This site on a bacterial GAF domain-containing protein poses a mixed chemical problem. Leucine, valine and phenylalanine side chains lie beside an acidic loop and scattered lysines, so a binder must cover greasy surface while accommodating charges that are costly to strip of water.

Target: MVTNTLSILQRENARLQAESHSLHEEVTQLRGFVEILSSLSSASDRDNSDKALFPLLHRAFQMSMDLLNAPEGSLLLLDEDTNHLKFVLVKGSLAERLLNFAFPADEGIAGWVMQHARPALVRDVRHDPRFSDSIDEAFKFRTQSIVAVPLIGDGKVLGVMEALNQPVDVPFSDLDVTLLNLICRFMGELLINTEN

Starting nanobody: QLQLVESGGGLVQAGGSLRLSCTASGFNYRMGWFRQGPGKEREFVASISSSGRRTYYADSVKGRFTISRDNAKNTLYLQMNSLKSEDTAVYYCAAGVLRSGTRESGYFYWGKGTRVTVSS

Predicted starting complex, target first:
Amino acid sequence: MVTNTLSILQRENARLQAESHSLHEEVTQLRGFVEILSSLSSASDRDNSDKALFPLLHRAFQMSMDLLNAPEGSLLLLDEDTNHLKFVLVKGSLAERLLNFAFPADEGIAGWVMQHARPALVRDVRHDPRFSDSIDEAFKFRTQSIVAVPLIGDGKVLGVMEALNQPVDVPFSDLDVTLLNLICRFMGELLINTEN
Amino acid sequence: QLQLVESGGGLVQAGGSLRLSCTASGFNYRMGWFRQGPGKEREFVASISSSGRRTYYADSVKGRFTISRDNAKNTLYLQMNSLKSEDTAVYYCAAGVLRSGTRESGYFYWGKGTRVTVSS
Repeated sequence: MVTNTLSILQRENARLQAESHSLHEEVTQLRGFVEILSSLSSASDRDNSDKALFPLLHRAFQMSMDLLNAPEGSLLLLDEDTNHLKFVLVKGSLAERLLNFAFPADEGIAGWVMQHARPALVRDVRHDPRFSDSIDEAFKFRTQSIVAVPLIGDGKVLGVMEALNQPVDVPFSDLDVTLLNLICRFMGELLINTEN
Repeated sequence: QLQLVESGGGLVQAGGSLRLSCTASGFNYRMGWFRQGPGKEREFVASISSSGRRTYYADSVKGRFTISRDNAKNTLYLQMNSLKSEDTAVYYCAAGVLRSGTRESGYFYWGKGTRVTVSS
């Protein structure tokens, strides 16, 4: 009788501790998300001079990659003169080599996001017909998984943010996509203001 | 990171001409010239699209300044004619991707500048 009660309490305590840990991780991620949006919103209020936009985008990009635990990532912006996407910010092993590289804006997962103005979560690029391996081949890189979201301002798709190759035991989630998509909506609104 | 190096600045008499150059380590960008006069905020001068097909000028320089680029040499130019004392400034080369090309926030990479002084 007493032994059964102790065993039941020990199992319940372990379950509650696991639940508490999971909730703490979720709260930590949501606080990180709020911090990114707060940073973007605060700079928007001050940015009449336009002088802080690139450092702000760089910071928001880095914080977003950390938020998703992404070892690789990029911010791609559309050059309308050439209709090419250009790597403007890059995190990971290829950062220096990829920076400023450009490719057709209709190519790959990024091209699909540009066309449809919708996020993409691709857990295995080898089974996704939208995937293009042209960049992987050129730079000897193996893309496995992608979260790609559009930067949208005033109804225009200005570019794509990508997070790549999250560790197998912590795959990209639907929440990751939602958070990144919301961040990129704010970034897109900041970017469109430079056109006026 | 993209490296931008301006050259060609100097002292010139009013009504004279000067040609600025900017070399870049990579050149697939919208390029621009900005300037900052004594005690003033930095202002737009001219921009040119990545292909070179589209150019824009500030009203204060339109008809006197010409922006051009040589993509084979990774070089941006600003030909400045009929110079006025008001053109005295540090001139900056800049590179970006954004569409309008007239606002500083659209330019992500900047040179250190070259000084132009126009004497009367």

Every structure and effect here comes from a computed assessment of the interface, not from measurement. Numbering is sequential along each chain. Replacements are made in the parent, the best binder so far, and the residues they touch belong to the target.

Design 1. Do V97Q, L98R, E104R and S105D reduce predicted affinity? Binder Val97 rests on target Leu77, Asp79 and Lys86, and Leu98 on Leu191 and Thr194. Glu104 grazes Asp50 and Lys51, while Ser105 meets Asp50, Leu53 and Thr194.

Result: Yes, sharply, and the parent stays. No reliable pose emerges, possibly because polar groups replace greasy ones facing target leucines.

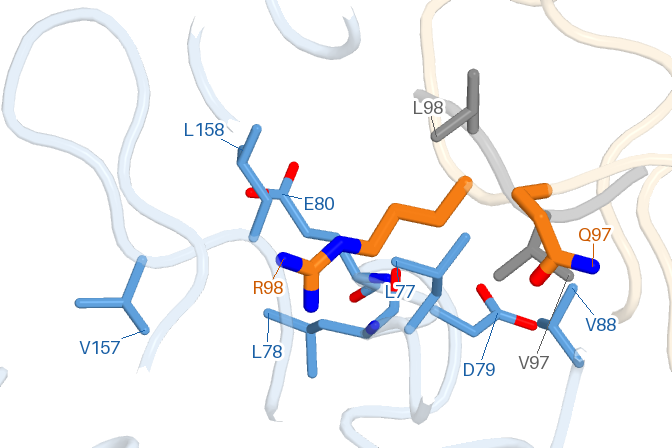
V97Q and L98R overlaid on the parent's pose near Leu77, Asp79 and Glu80, with old side chains gray, new ones orange and target residues blue. Each close-up shows one of several predicted models, with close polar atoms joined by dashes; only those that persist from model to model count as bonds in the text.

Design 2. Would a variant with S51T, V97K, S100Y and F108Y lose grip? Binder Ser51 hydrogen-bonds to target Asp81, Val97 touches Leu77 and Lys86, Ser100 meets Glu195, and Phe108 covers Phe54, Leu57, Leu77 and Val88.

Result: Yes, its modelled grip loosens greatly, and its placement is uncertain. A lysine beside target Lys86 may contribute.

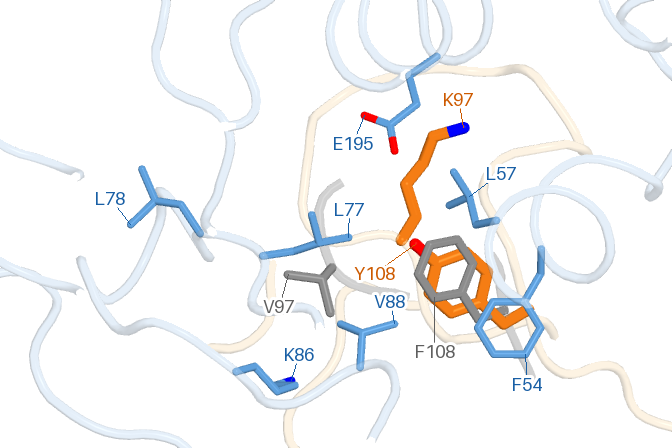
F108Y and V97K with target Phe54, Leu77, Lys86 and Val88.

Design 3. Is affinity gained or lost with N28D, Y29M, L98D and S100L? Binder Asn28 and Tyr29 contact target Lys86, Tyr29 also hydrogen-bonds to Asn100, Leu98 touches Leu191, and Ser100 meets Glu195.

Result: Much predicted affinity is lost, leaving no dependable contacts to inspect. Putting a carboxylate against target Leu191 is one plausible cost.

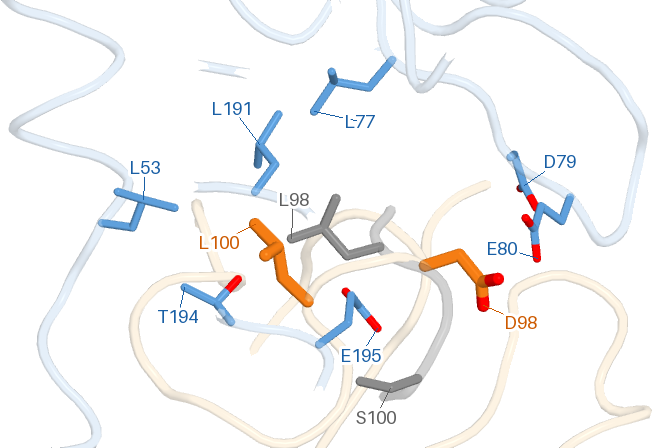
L98D and S100L with target Leu191, Thr194 and Glu195.

Design 4. What is the effect of S50L, R103I, S105L and Y109I? Binder Ser50 hydrogen-bonds to target Asp79 and Asp81. Arg103 forms a salt bridge with target Asp50, which Ser105 also touches, and Tyr109 skims Val88, Leu99 and Asn100.

Result: Negative, strongly so in the prediction. The pose is unresolved, perhaps because hydrocarbon side chains cannot partner those aspartates.

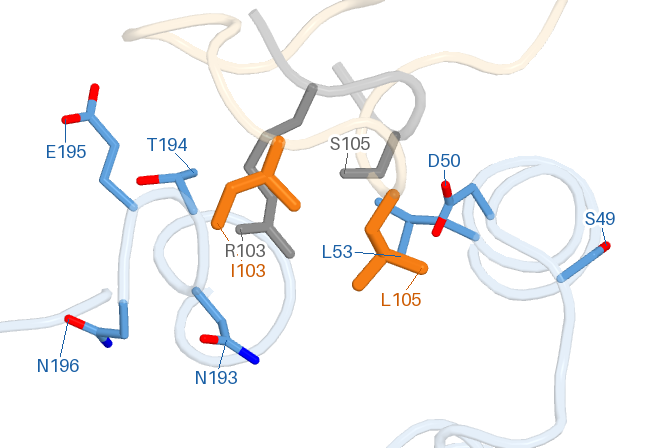
S105L and R103I with target Asp50, Leu53 and Thr194.

Design 5. Are Y29F and S105K likely to strengthen binding? Binder Tyr29 leans on target Lys86 and hydrogen-bonds to Asn100, and Ser105 touches Asp50, Leu53 and Thr194.

Result: No, they are predicted to be about neutral, so the parent stays. Phe29 loses the hydrogen bond and only brushes Lys86, while the Lys105 backbone bonds to Asp50. Gains and losses may cancel.

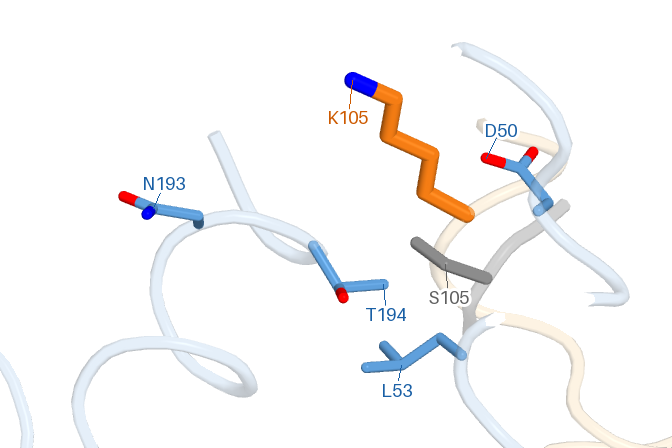
S105K with target Asp50, Leu53 and Thr194.

Design 6. Are S50L, R53Y and R99Y harmful or helpful? Binder Ser50 bonds to target Asp79 and Asp81, and Arg53 pairs with Asp81. Arg99 forms salt bridges with Glu80 and Glu195 but lies near Lys156.

Result: Very harmful, apparently, with no convincing modelled complex. Removing polar partners from the acidic loop is a likely cause.

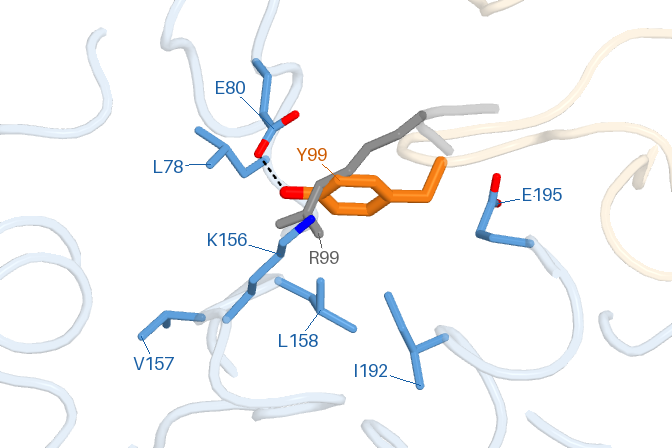
R99Y with target Glu80, Lys156 and Glu195.

Design 7. Do R99S and E104G reduce affinity? Binder Arg99 sits among target Glu80, Glu195 and Lys156, and Glu104 just reaches Asp50 and Lys51.

Result: No, they raise predicted affinity, and this design becomes the parent. Ser99 hydrogen-bonds to Glu195 through both backbone and side chain. Relief of like-charge repulsion, at target Lys156 or Asp50, may outweigh the lost salt bridges.

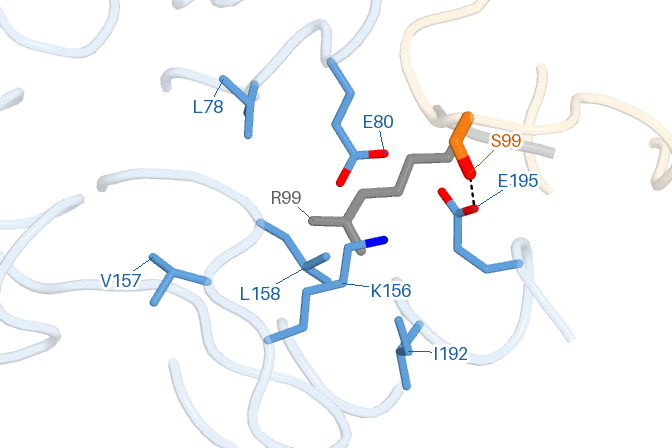
R99S with target Glu80, Lys156 and Glu195.

Design 8. Would a variant with S99R and G106L lose grip? Binder Ser99 bonds to target Glu195, and Gly106 scarcely meets Thr194.

Result: Yes, its computed grip loosens, and the parent stays. Arg99 regains its salt bridges along with its closeness to Lys156, and Leu106 lies against Thr194 and Glu195. Renewed repulsion could explain this, though neither replacement is tested alone.

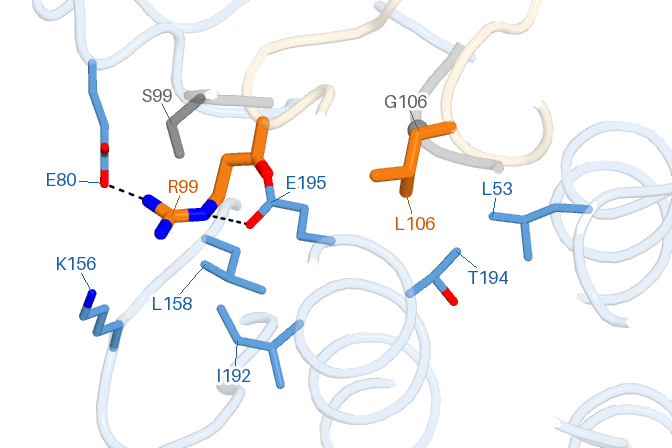
S99R and G106L with target Glu80, Lys156, Thr194 and Glu195.

Design 9. Is affinity gained or lost with V97L, G106N and F108I? Binder Val97 touches target Leu77 and Asp79, Gly106 grazes Thr194, and Phe108 covers Phe54, Leu77 and Val88.

Result: A large loss is predicted, with no settled pose. Positions 97 and 108 remain hydrophobic, so shape may matter, or Asn106 may be too polar.

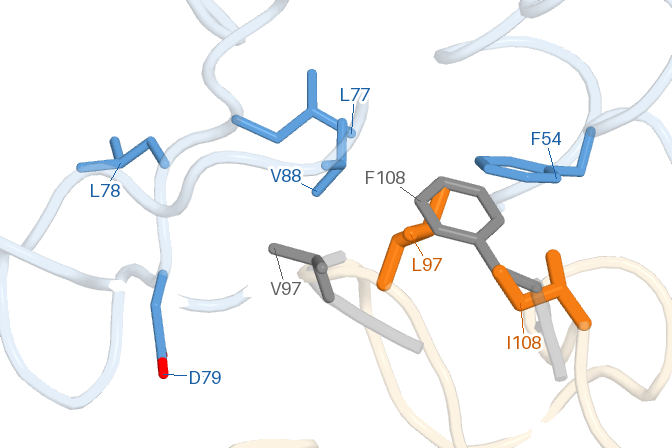
V97L and F108I with target Phe54, Leu77 and Val88.

Design 10. What is the effect of Y29L and F108E? Binder Tyr29 bonds to target Asn100, and Phe108 sits on Phe54, Leu77 and Val88.

Result: Negative, by a wide computed margin. The binder cannot be placed reliably, plausibly because glutamate suits that greasy patch poorly.

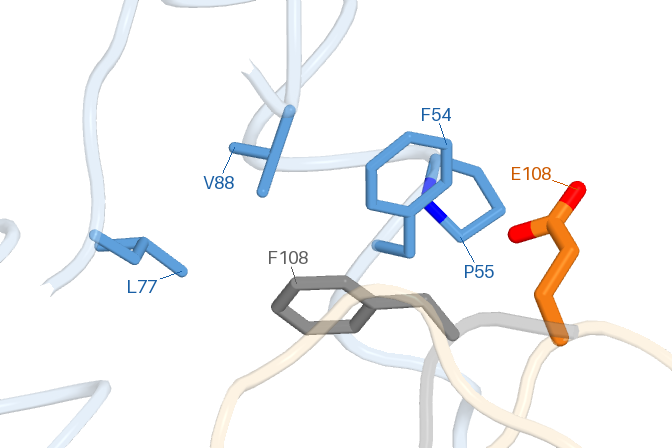
F108E with target Phe54, Leu77 and Val88.

Design 11. Are S50K, L98R and F108E likely to strengthen binding? Binder Ser50 bonds to target Asp79 and Asp81, Leu98 touches Leu191 and Glu195, and Phe108 covers the Phe54 patch.

Result: No, they are expected to weaken it severely. The geometry is uncertain, but charges at formerly hydrophobic contacts probably carry a cost.

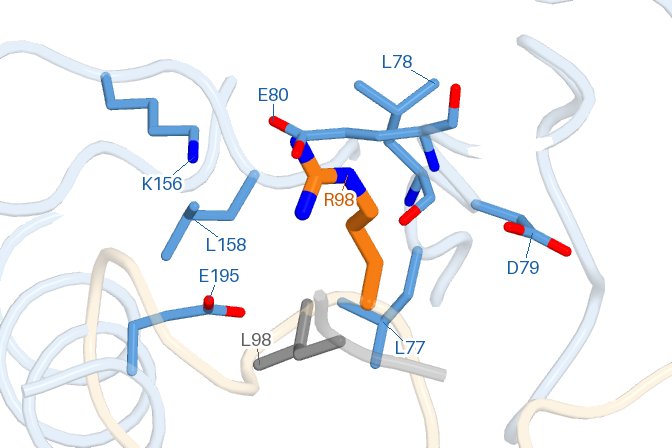
L98R overlaid on the parent's pose near target Leu77, Glu80 and Lys156.

Design 12. Are Y29E and V97T harmful or helpful? Binder Tyr29 bonds to target Asn100, and Val97 rests against Leu77 and Asp79.

Result: Very harmful, the prediction suggests, and no trustworthy pose remains. Threonine resembles valine in shape, so its polarity, the new charge at 29, or both may be responsible.

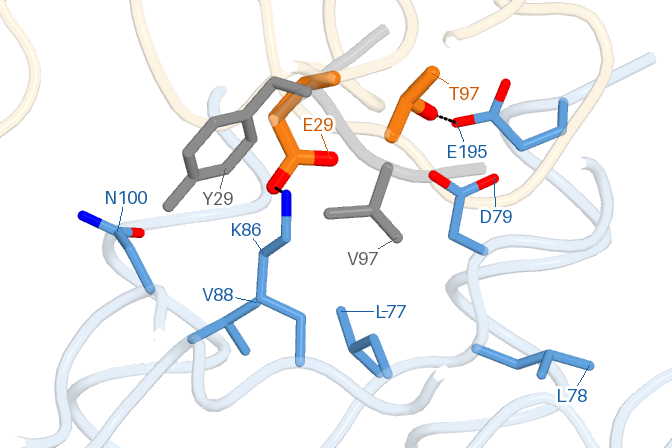
V97T and Y29E with target Leu77, Asp79, Lys86 and Asn100.

Design 13. Do Y29F, S50T, G106L and F108M reduce affinity? Binder Tyr29 bonds to target Asn100, and Ser50 to Asp79 and Asp81. Gly106 skims Thr194, and Phe108 covers Phe54, Leu77 and Val88.

Result: No, predicted affinity rises greatly, making this the parent. Phe29 lies against Lys86 and Asn100, and Thr50 bonds to Asp79 and, through its backbone, Asp81 while reaching Thr82. Leu106 meets Thr194 and Glu195, and Met108 covers Phe54 and Val88. Binder Tyr109 gains a hydrogen bond to Asn100, while Ser99 loses its bonds to Glu195. Better packing may explain the gain, but the credit belongs to the set.

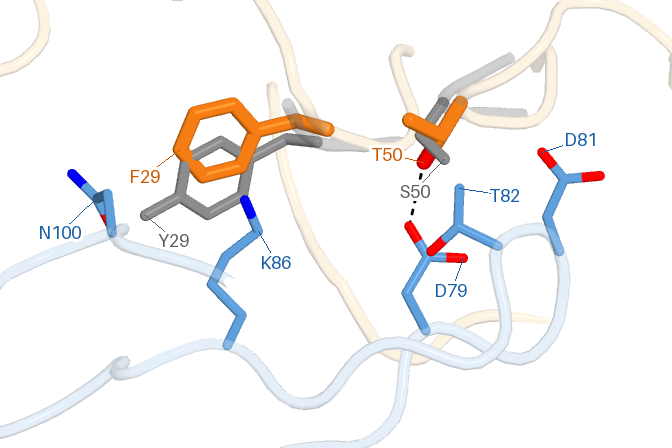
S50T and Y29F with target Asp79, Asp81, Thr82, Lys86 and Asn100.

Design 14. Would a variant with F29Y, L98V and S99G lose grip? Binder Phe29 touches target Lys86 and Asn100, Leu98 spans Leu77 and Leu191, and Ser99 brushes Glu195.

Result: Yes, its modelled grip loosens greatly, and the parent stays. Tyr29 keeps only Asn100, Val98 keeps only Leu77, and Gly99 still brushes Glu195. Valine may be too short to span the leucines, though the other replacements could contribute.

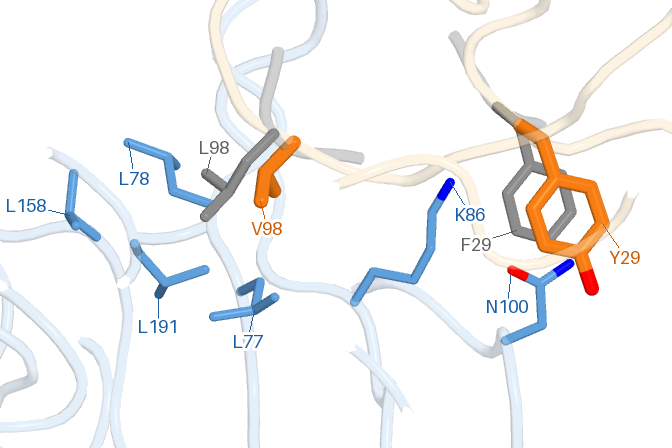
L98V and F29Y with target Leu77, Lys86, Asn100 and Leu191.

Design 15. Is affinity gained or lost with T50N, S51D and S99I? Binder Thr50 contacts target Asp79, Asp81 and Thr82, Ser51 bonds to Asp81, and Ser99 grazes Glu195.

Result: Predicted affinity is gained, and this design becomes the parent. The pose shifts, with Ile99 settling on Leu158 and Leu191 and the binder's Leu98 backbone bonding to that of target Glu80. Asn50 retains Asp79 and Thr82, Asp51 has no stable partner, and binder Ser49 releases Asp81. The new hydrophobic contact may outweigh the lost hydrogen bonds.

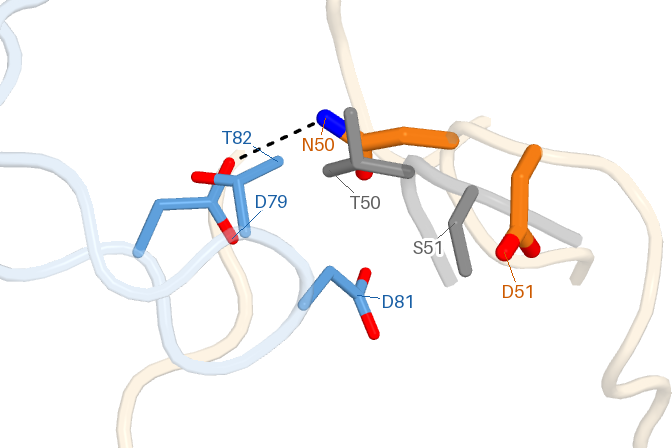
T50N and S51D with target Asp79, Asp81 and Thr82.

Design 15 is the best overall and is predicted to bind far better than the start. It carries Y29F, S50N, S51D, R99I, E104G, G106L and F108M.

Final sequence: QLQLVESGGGLVQAGGSLRLSCTASGFNFRMGWFRQGPGKEREFVASISNDGRRTYYADSVKGRFTISRDNAKNTLYLQMNSLKSEDTAVYYCAAGVLISGTRGSLYMYWGKGTRVTVSS

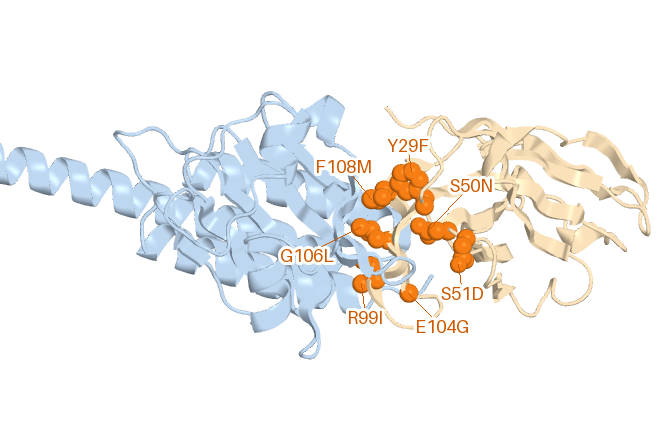
The final complex, with the target pale blue, the binder pale orange and side chains that differ from the start as orange spheres.

For this target, the predictions favor hydrophobic contacts edged by hydrogen bonds. Binder Ile99 covers target Leu158 and Leu191, Leu106 now lies on Leu53, Phe54, Leu57 and Leu191, and Met108 meets Phe54 and Val88. Every improved design keeps binder Val97 and Leu98, which end up beside the acidic loop. At the edge, the favored choices are an aromatic ring at binder position 29, against target Asn100, and a small neutral hydrogen-bonding side chain at 50, facing Asp79.

Because replacements come in groups, the cautions are inferences. The predictions disfavor polarity or altered size at binder positions 97 and 98, charge at 108, leucine or lysine at 50, and arginine at 99 near target Lys156.